User: The target is DNA-binding protein HU-beta from Pseudomonadota.

Target sequence: MNKQELIDEVAERADLSKAVAGKVVQGFMDAIQKALAEGDDVRLVGFGSFIAEERAERKGRNPQTGKPLVIPSATNVKMRVGSKLKSAVNAGQPDKR

Starting minibinder sequence: SNPELLRAIRNLTKRADKGDDGAAFVASMVANALVWENLKRKSSRAIIEAIQLMKKSKNPDIREMAEFILRVIRRENRKIYREVMRALQ

Backbone model:
Amino acid sequence: MNKQELIDEVAERADLSKAVAGKVVQGFMDAIQKALAEGDDVRLVGFGSFIAEERAERKGRNPQTGKPLVIPSATNVKMRVGSKLKSAVNAGQPDKR
Amino acid sequence: SNPELLRAIRNLTKRADKGDDGAAFVASMVANALVWENLKRKSSRAIIEAIQLMKKSKNPDIREMAEFILRVIRRENRKIYREVMRALQ
């Protein structure tokens, strides 16, 4: 499923025009990006989470030259799947052992 | 448009109150779009109506989204935030 197919699904489910649904989907993605850039997590209850993790500045060495270097601070982003979504995906499947 | 978005939120919230978690997720997406559109227009009326509806929902995902939206509004426009909070009293 690509972005346009998702927009079409939202339009149908919400009874919105495709143009409005497109703005809804894009705005949702932009909101997640903004929250993560500001160091906030995004929790989608019943679905999952987007988590912003700050990593502190560190000192290291260039492995090729041996010279000291500074590893700058960064924000890592990860996603976690909620238990409700995981259960929904596996519903009705036979035991896969 | 505000009427189209409010109608969608109302209908999706009704389905979410009956246990449709997919409707709750889509309602949250539509609510986010409504809030940002009206923040750009510096208008609080549709935001107030959406939050009042969402805070009364039996679905905890929708109530949590209403609280998240309030935090976004406070960060982005304190005048709109004060108008919204006054109307919720």

Model: All structures and outcomes discussed here come from computation, not from experiment.

User: What does Leu12→Trp do to the binder?

Model: Leu12, in the binder's first helix, rests against the target's Ala14. With tryptophan there, predicted affinity is far lower, and the binder can no longer be placed reliably on the target. The large indole ring probably does not fit the space leucine occupies. The starting design remains the template, the best design so far, on which each candidate is built and against which it is judged.

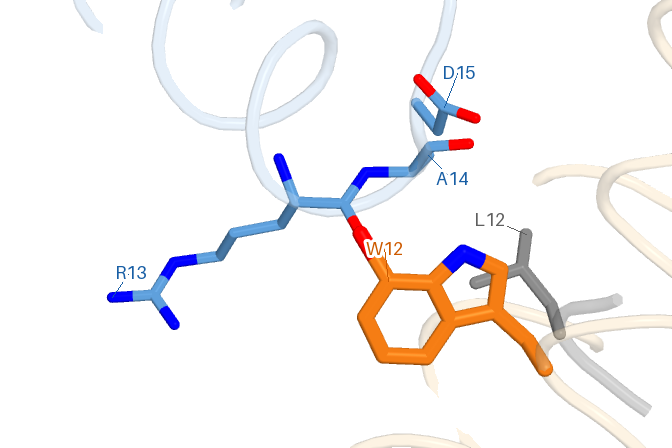
Leu12→Trp near target Arg13, Ala14 and Asp15, with the old side chain in gray, the new one in orange and target residues in blue. Only one of the repeated predictions is pictured each time, with dashes for its possible hydrogen bonds; the text follows the consensus of the predictions, so the two can differ.

User: What about Phe25→Met, in the second helix?

Model: The binder's Phe25 lies against a hydrophobic patch formed by the target's Phe28, Leu44 and Phe47. The candidate comes out about level in the prediction. Methionine still reaches Phe28 and Phe47, though not Leu44, which suggests that a flexible nonpolar chain can stand in for the ring. The template keeps phenylalanine.

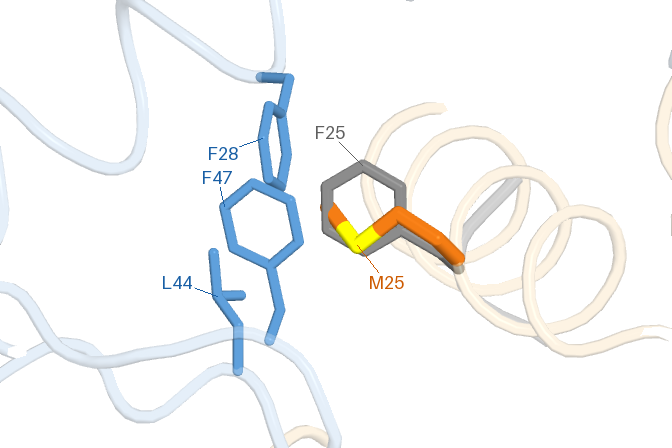
Phe25→Met beside target Phe28, Leu44 and Phe47.

User: How does Arg75→Asn fare?

Model: Arg75, in the binder's fourth helix, only grazes the target's Glu38 and Asp40. Predicted affinity is essentially unchanged, so the replacement is not kept. The shorter, neutral asparagine makes no lasting contact with the target. Arginine complements those acidic residues in charge, but so loose an approach apparently contributes little.

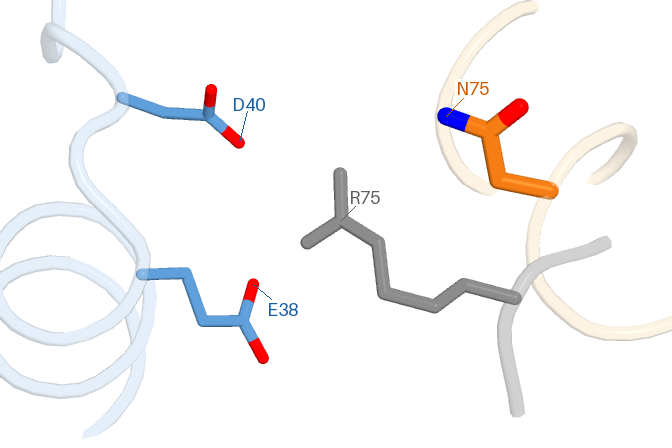
Arg75→Asn with target Glu38 and Asp40.

User: Back at position 25, what happens with Phe25→Ala?

Model: This removes the ring that meets the target's Phe28, Leu44 and Phe47, and it is expected to hurt. Alanine has no stable contact with the target, and the salt bridge from binder Asp21 to target Lys84 also disappears. Since methionine is tolerated, the likely problem is reach: a methyl group is too short to cover the patch. Phe25 stays.

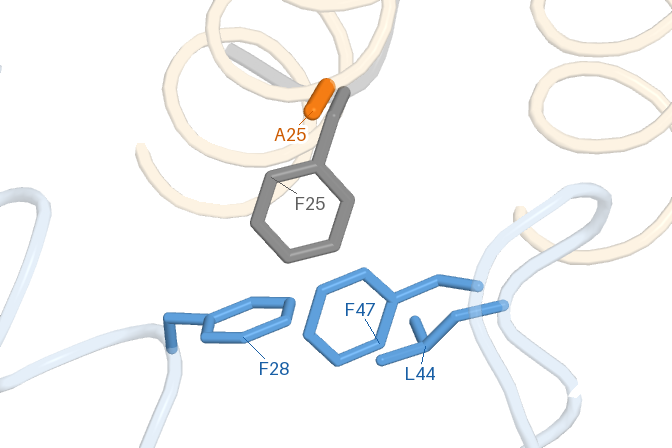
Phe25→Ala facing target Phe28, Leu44 and Phe47.

User: And Met29→Trp, one helical turn along?

Model: The binder's Met29 nestles among the target's Val10, Val25 and Phe28. The modelled interface deteriorates with tryptophan, and the binding arrangement becomes too uncertain to assign new contacts. Both residues are hydrophobic, so shape is the probable cause: a rigid double ring cannot bend into a recess as methionine can.

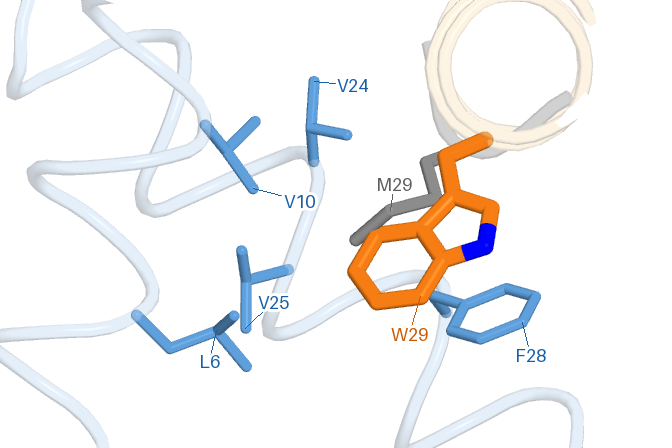
Met29→Trp among target Leu6, Val10, Val24, Val25 and Phe28.

User: What does Met29→Tyr give?

Model: It replaces the same methionine, set between target Val10, Val25 and Phe28, and comes out far behind the template in the prediction. No dependable placement of the binder emerges. Tyrosine is also rigid, and it may push a hydroxyl into nonpolar surroundings with no hydrogen-bond partner.

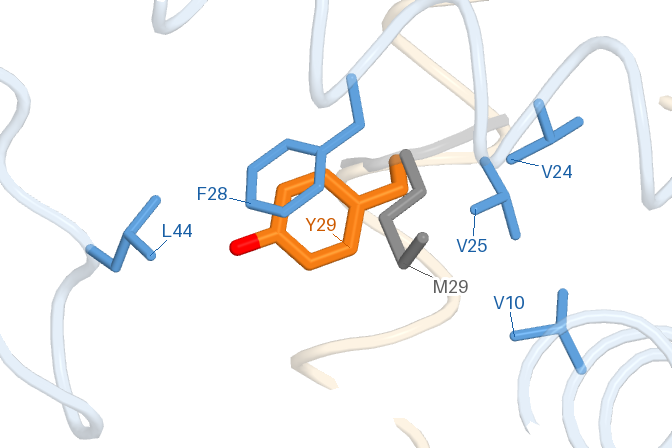
Met29→Tyr with target Val10, Val24, Val25, Phe28 and Leu44.

User: How about Met29→Gly?

Model: Here the side chain touching target Val10, Val25 and Phe28 is removed altogether. Predicted affinity is much lower, and the binder's position is uncertain. Glycine would leave the recess empty and can also destabilize a helix, so avoiding bulk does not seem to be enough at this site.

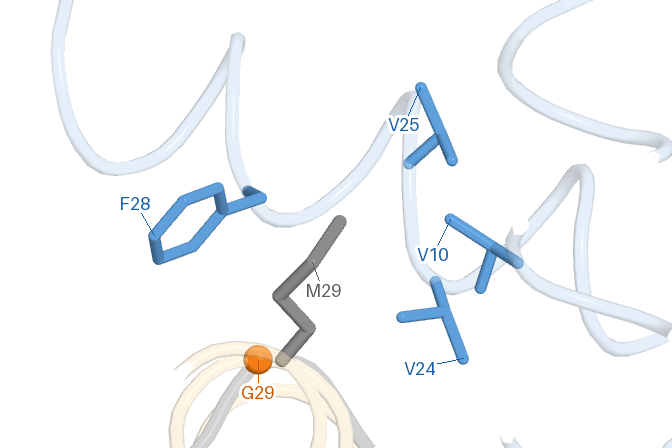
Met29→Gly opposite target Val10, Val24, Val25 and Phe28.

User: And Met29→Arg?

Model: Arginine offers a long, flexible, charged chain where methionine meets target Val10, Val25 and Phe28. It is expected to hurt badly, and the prediction settles on no trustworthy complex. Burying a charge among hydrocarbons is probably too costly. Taken together, these candidates suggest that position 29 needs a side chain that is at once nonpolar, pliable and able to fill the space. The template retains Met29.

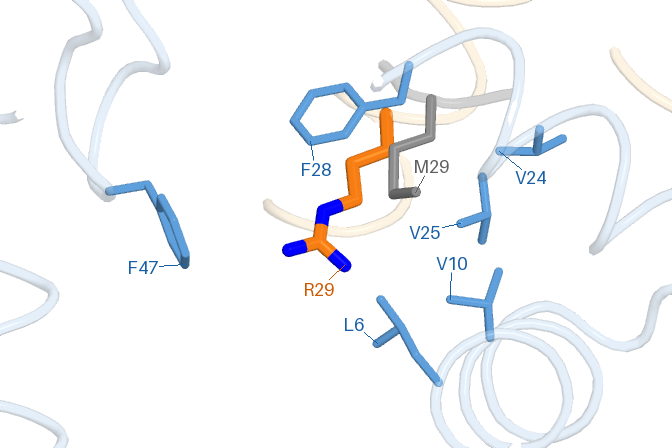
Met29→Arg amid target Leu6, Val10, Val24, Val25, Phe28 and Phe47.

User: What is the effect of Glu76→Gln?

Model: Glu76, in the binder's fourth helix, forms a salt bridge with the target's Lys34. Neutralizing it leaves predicted affinity about the same. Glutamine only brushes target Lys34 and Glu38, while binder Asn32 picks up a contact with target Phe28. The bridge may be worth little, or the new contact may offset its loss. Glu76 is retained.

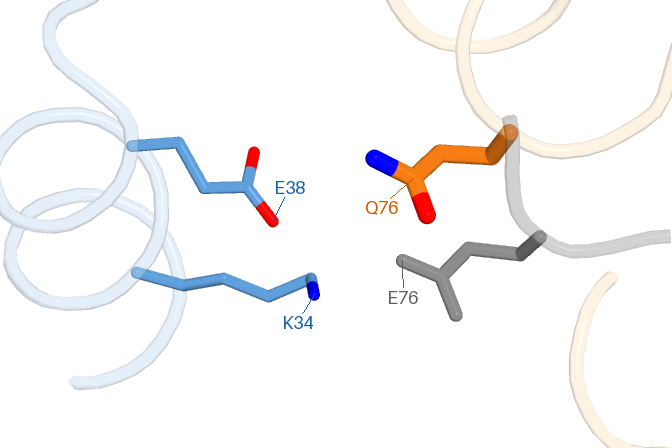
Glu76→Gln near target Lys34 and Glu38.

User: What about Val30→Trp?

Model: Val30, in the binder's second helix, makes only glancing contact with the target's Ala14, Leu16 and Val24. The modelled interface deteriorates sharply, leaving no reliable arrangement from which to read contacts. Light contact need not mean spare room, and tryptophan probably wedges the two proteins apart. The template keeps valine.

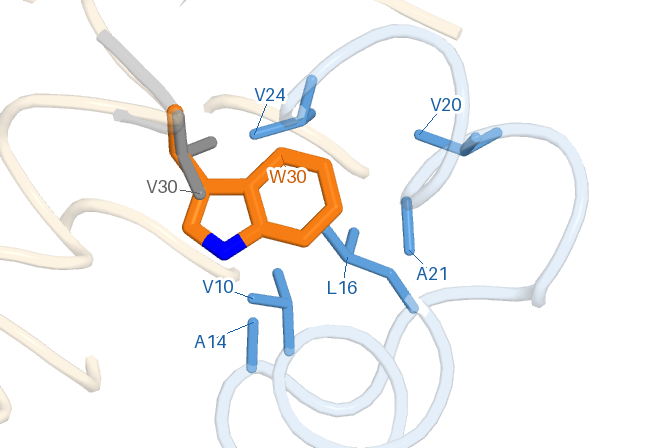
Val30→Trp laid onto the template's pose, with target Val10, Ala14, Leu16, Val20, Ala21 and Val24.

User: How does Ala33→His turn out?

Model: Ala33, further along that binder helix, touches the target's Val24. This candidate comes out ahead in the prediction. Histidine keeps the Val24 contact and extends to target Lys23, although binder Glu4 loses its hydrogen bond to the backbone of target Ser17. The ring plausibly covers surface that alanine cannot reach, outweighing that loss. His33 becomes part of the template.

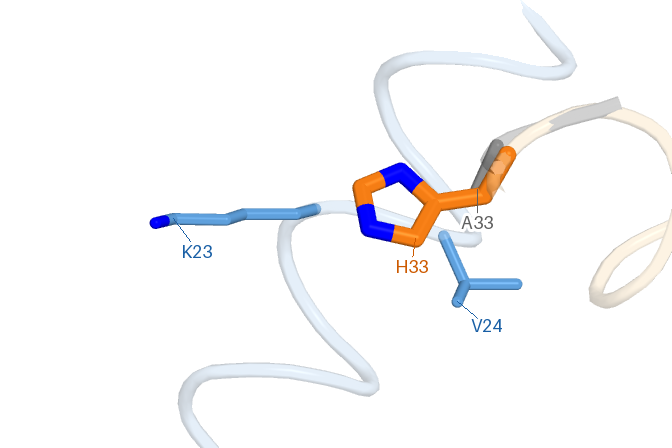
Ala33→His beside target Lys23 and Val24.

User: On that template, what does Asp21→Gln do?

Model: Asp21, in the binder's second helix, lies against the target's Lys84 and forms a salt bridge with it. The prediction shows no real change. Glutamine gives up Lys84 and merely skims target Val45 and Gly46, so this charge pair appears dispensable. The replacement is not carried forward.

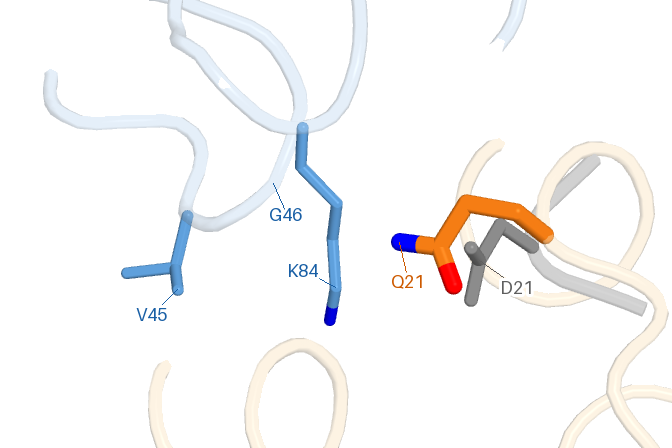
Asp21→Gln with target Val45, Gly46 and Lys84.

User: And next door, Asp20→Glu?

Model: Asp20 sits in a binder loop and pairs with the charge of the target's Arg13. Predicted affinity holds about steady. Glutamate preserves that salt bridge, while binder Asp21 trades its contacts with target Lys84 for a backbone hydrogen bond to Arg13, and binder Glu76 comes near the similarly charged target Glu38. These shifts may be minor or may cancel out. Asp20 stays.

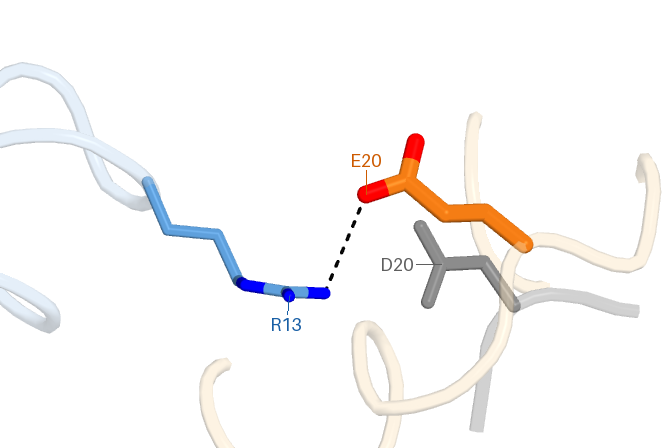
Asp20→Glu next to target Arg13.

User: What about the opposite exchange elsewhere, Glu64→Asp?

Model: In the current template, Glu64 on the fourth helix forms a salt bridge with the target's Arg43 and leans on its Val45. The candidate is roughly even in the prediction and is not adopted. Aspartate, one methylene shorter, keeps the Val45 contact but loses the bridge. Water competes for surface charges, which may explain why the loss matters so little.

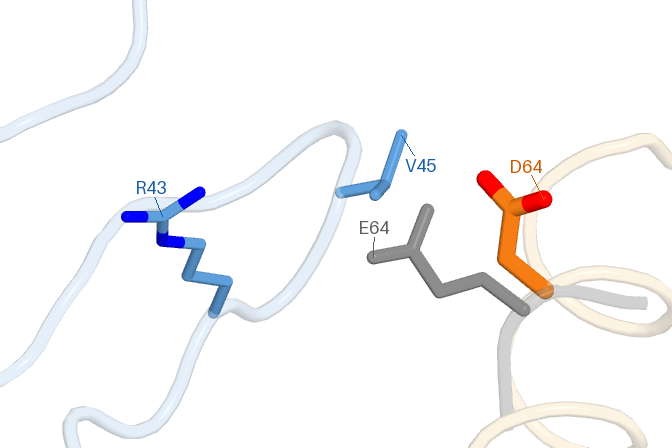
Glu64→Asp near target Arg43 and Val45.

User: What happens with Phe25→Leu?

Model: The binder's Phe25 still meets target Phe28, Leu44 and Phe47. With leucine, predicted affinity is higher, and Leu25 joins His33 in the template. Leucine keeps only the Phe28 contact, and binder Glu76 ends up close to the negative charge of target Glu38, so the contacts do not explain the gain. With methionine neutral and alanine behind, one possibility is that the patch needs a sizeable nonpolar group and accommodates a compact, branched one most easily.

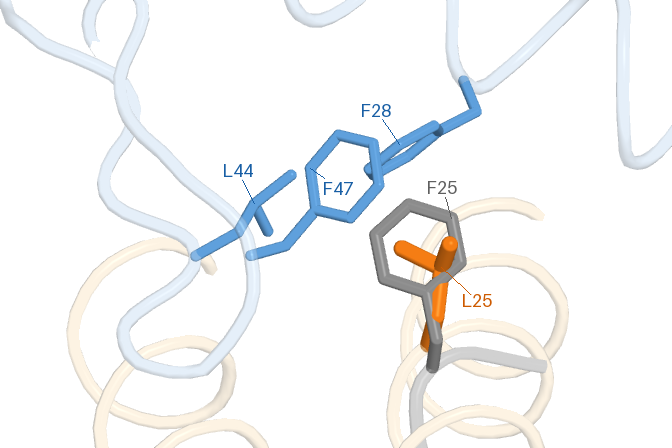
Phe25→Leu alongside target Phe28, Leu44 and Phe47.

User: How does Leu5→Trp compare?

Model: Leu5, in the binder's first helix, contacts the target's Leu16. The replacement is expected to make little difference. Tryptophan only grazes target Val20, while binder Met29 loses touch with target Val10 and Val25, and binder His33 with target Lys23. It is unclear why those losses carry no evident penalty. The template keeps Leu5.

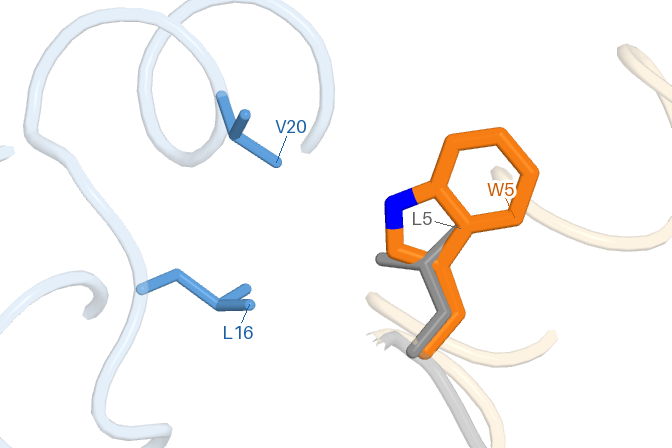
Leu5→Trp with target Leu16 and Val20.

User: What does Ala23→Ser change?

Model: Ala23, in the binder's second helix, is just within reach of the target's Arg13. Predicted affinity stays much the same, and alanine is kept. Serine's hydroxyl does form a hydrogen bond with Arg13, but both groups presumably give up bonds to water to make it, leaving little net benefit.

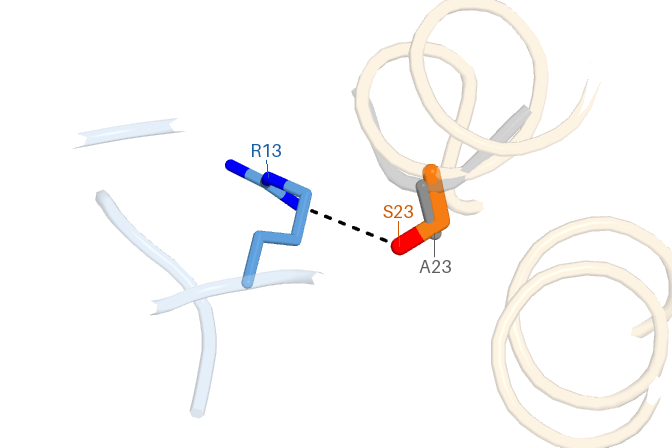
Ala23→Ser beside target Arg13.

User: And Asp61→Gly?

Model: Asp61, in the binder's fourth helix, sits against the target's Val45 and hydrogen-bonds to the backbone of Val45 and Gly46 in that loop. The replacement is expected to help, and it enters the template. Glycine has only faint contact with Val45, but binder Leu25 now reaches target Leu44. Removing the aspartate may spare the cost of partly burying a charge and let the hydrophobic surfaces settle together, even at the expense of hydrogen bonds.

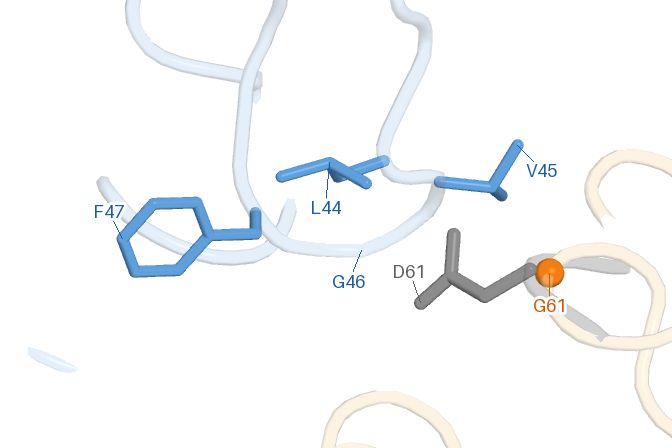
Asp61→Gly near target Leu44, Val45, Gly46 and Phe47.

User: Which design is best overall?

Model: The one carrying Phe25→Leu/Ala33→His/Asp61→Gly. It comes out far ahead of the starting design in the prediction, and its interface is modelled with confidence.

Final sequence: SNPELLRAIRNLTKRADKGDDGAALVASMVANHLVWENLKRKSSRAIIEAIQLMKKSKNPGIREMAEFILRVIRRENRKIYREVMRALQ

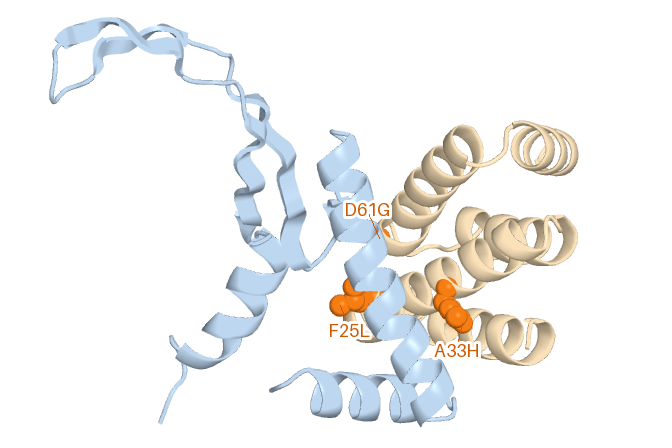
The whole final complex, with the target in pale blue, the binder in pale orange and Phe25→Leu/Ala33→His/Asp61→Gly marked by orange spheres.

User: So what does this target want from a binder?

Model: The predictions favor a closely fitted hydrophobic center on the binder's second helix. Position 29 does best with methionine, against target Val10, Val25 and Phe28. Position 25 needs a substantial nonpolar side chain facing target Phe28 and Leu44, with leucine the best of those tried. Around that center, they favor histidine at 33, reaching target Lys23 and Val24, and glycine over aspartate at 61, beside the target's Val45 loop. Leucine at 12 and valine at 30 suit the apparently tight space near target Ala14 and Leu16.

The binder's polar contacts seem more forgiving: giving up a salt bridge at 21, 64 or 76, each alone, or adding a hydrogen bond at 23 hardly moves predicted affinity. What the predictions disfavor is tryptophan at 12 or 30, shrinking 25 to alanine, and putting a large aromatic ring, arginine or glycine at 29.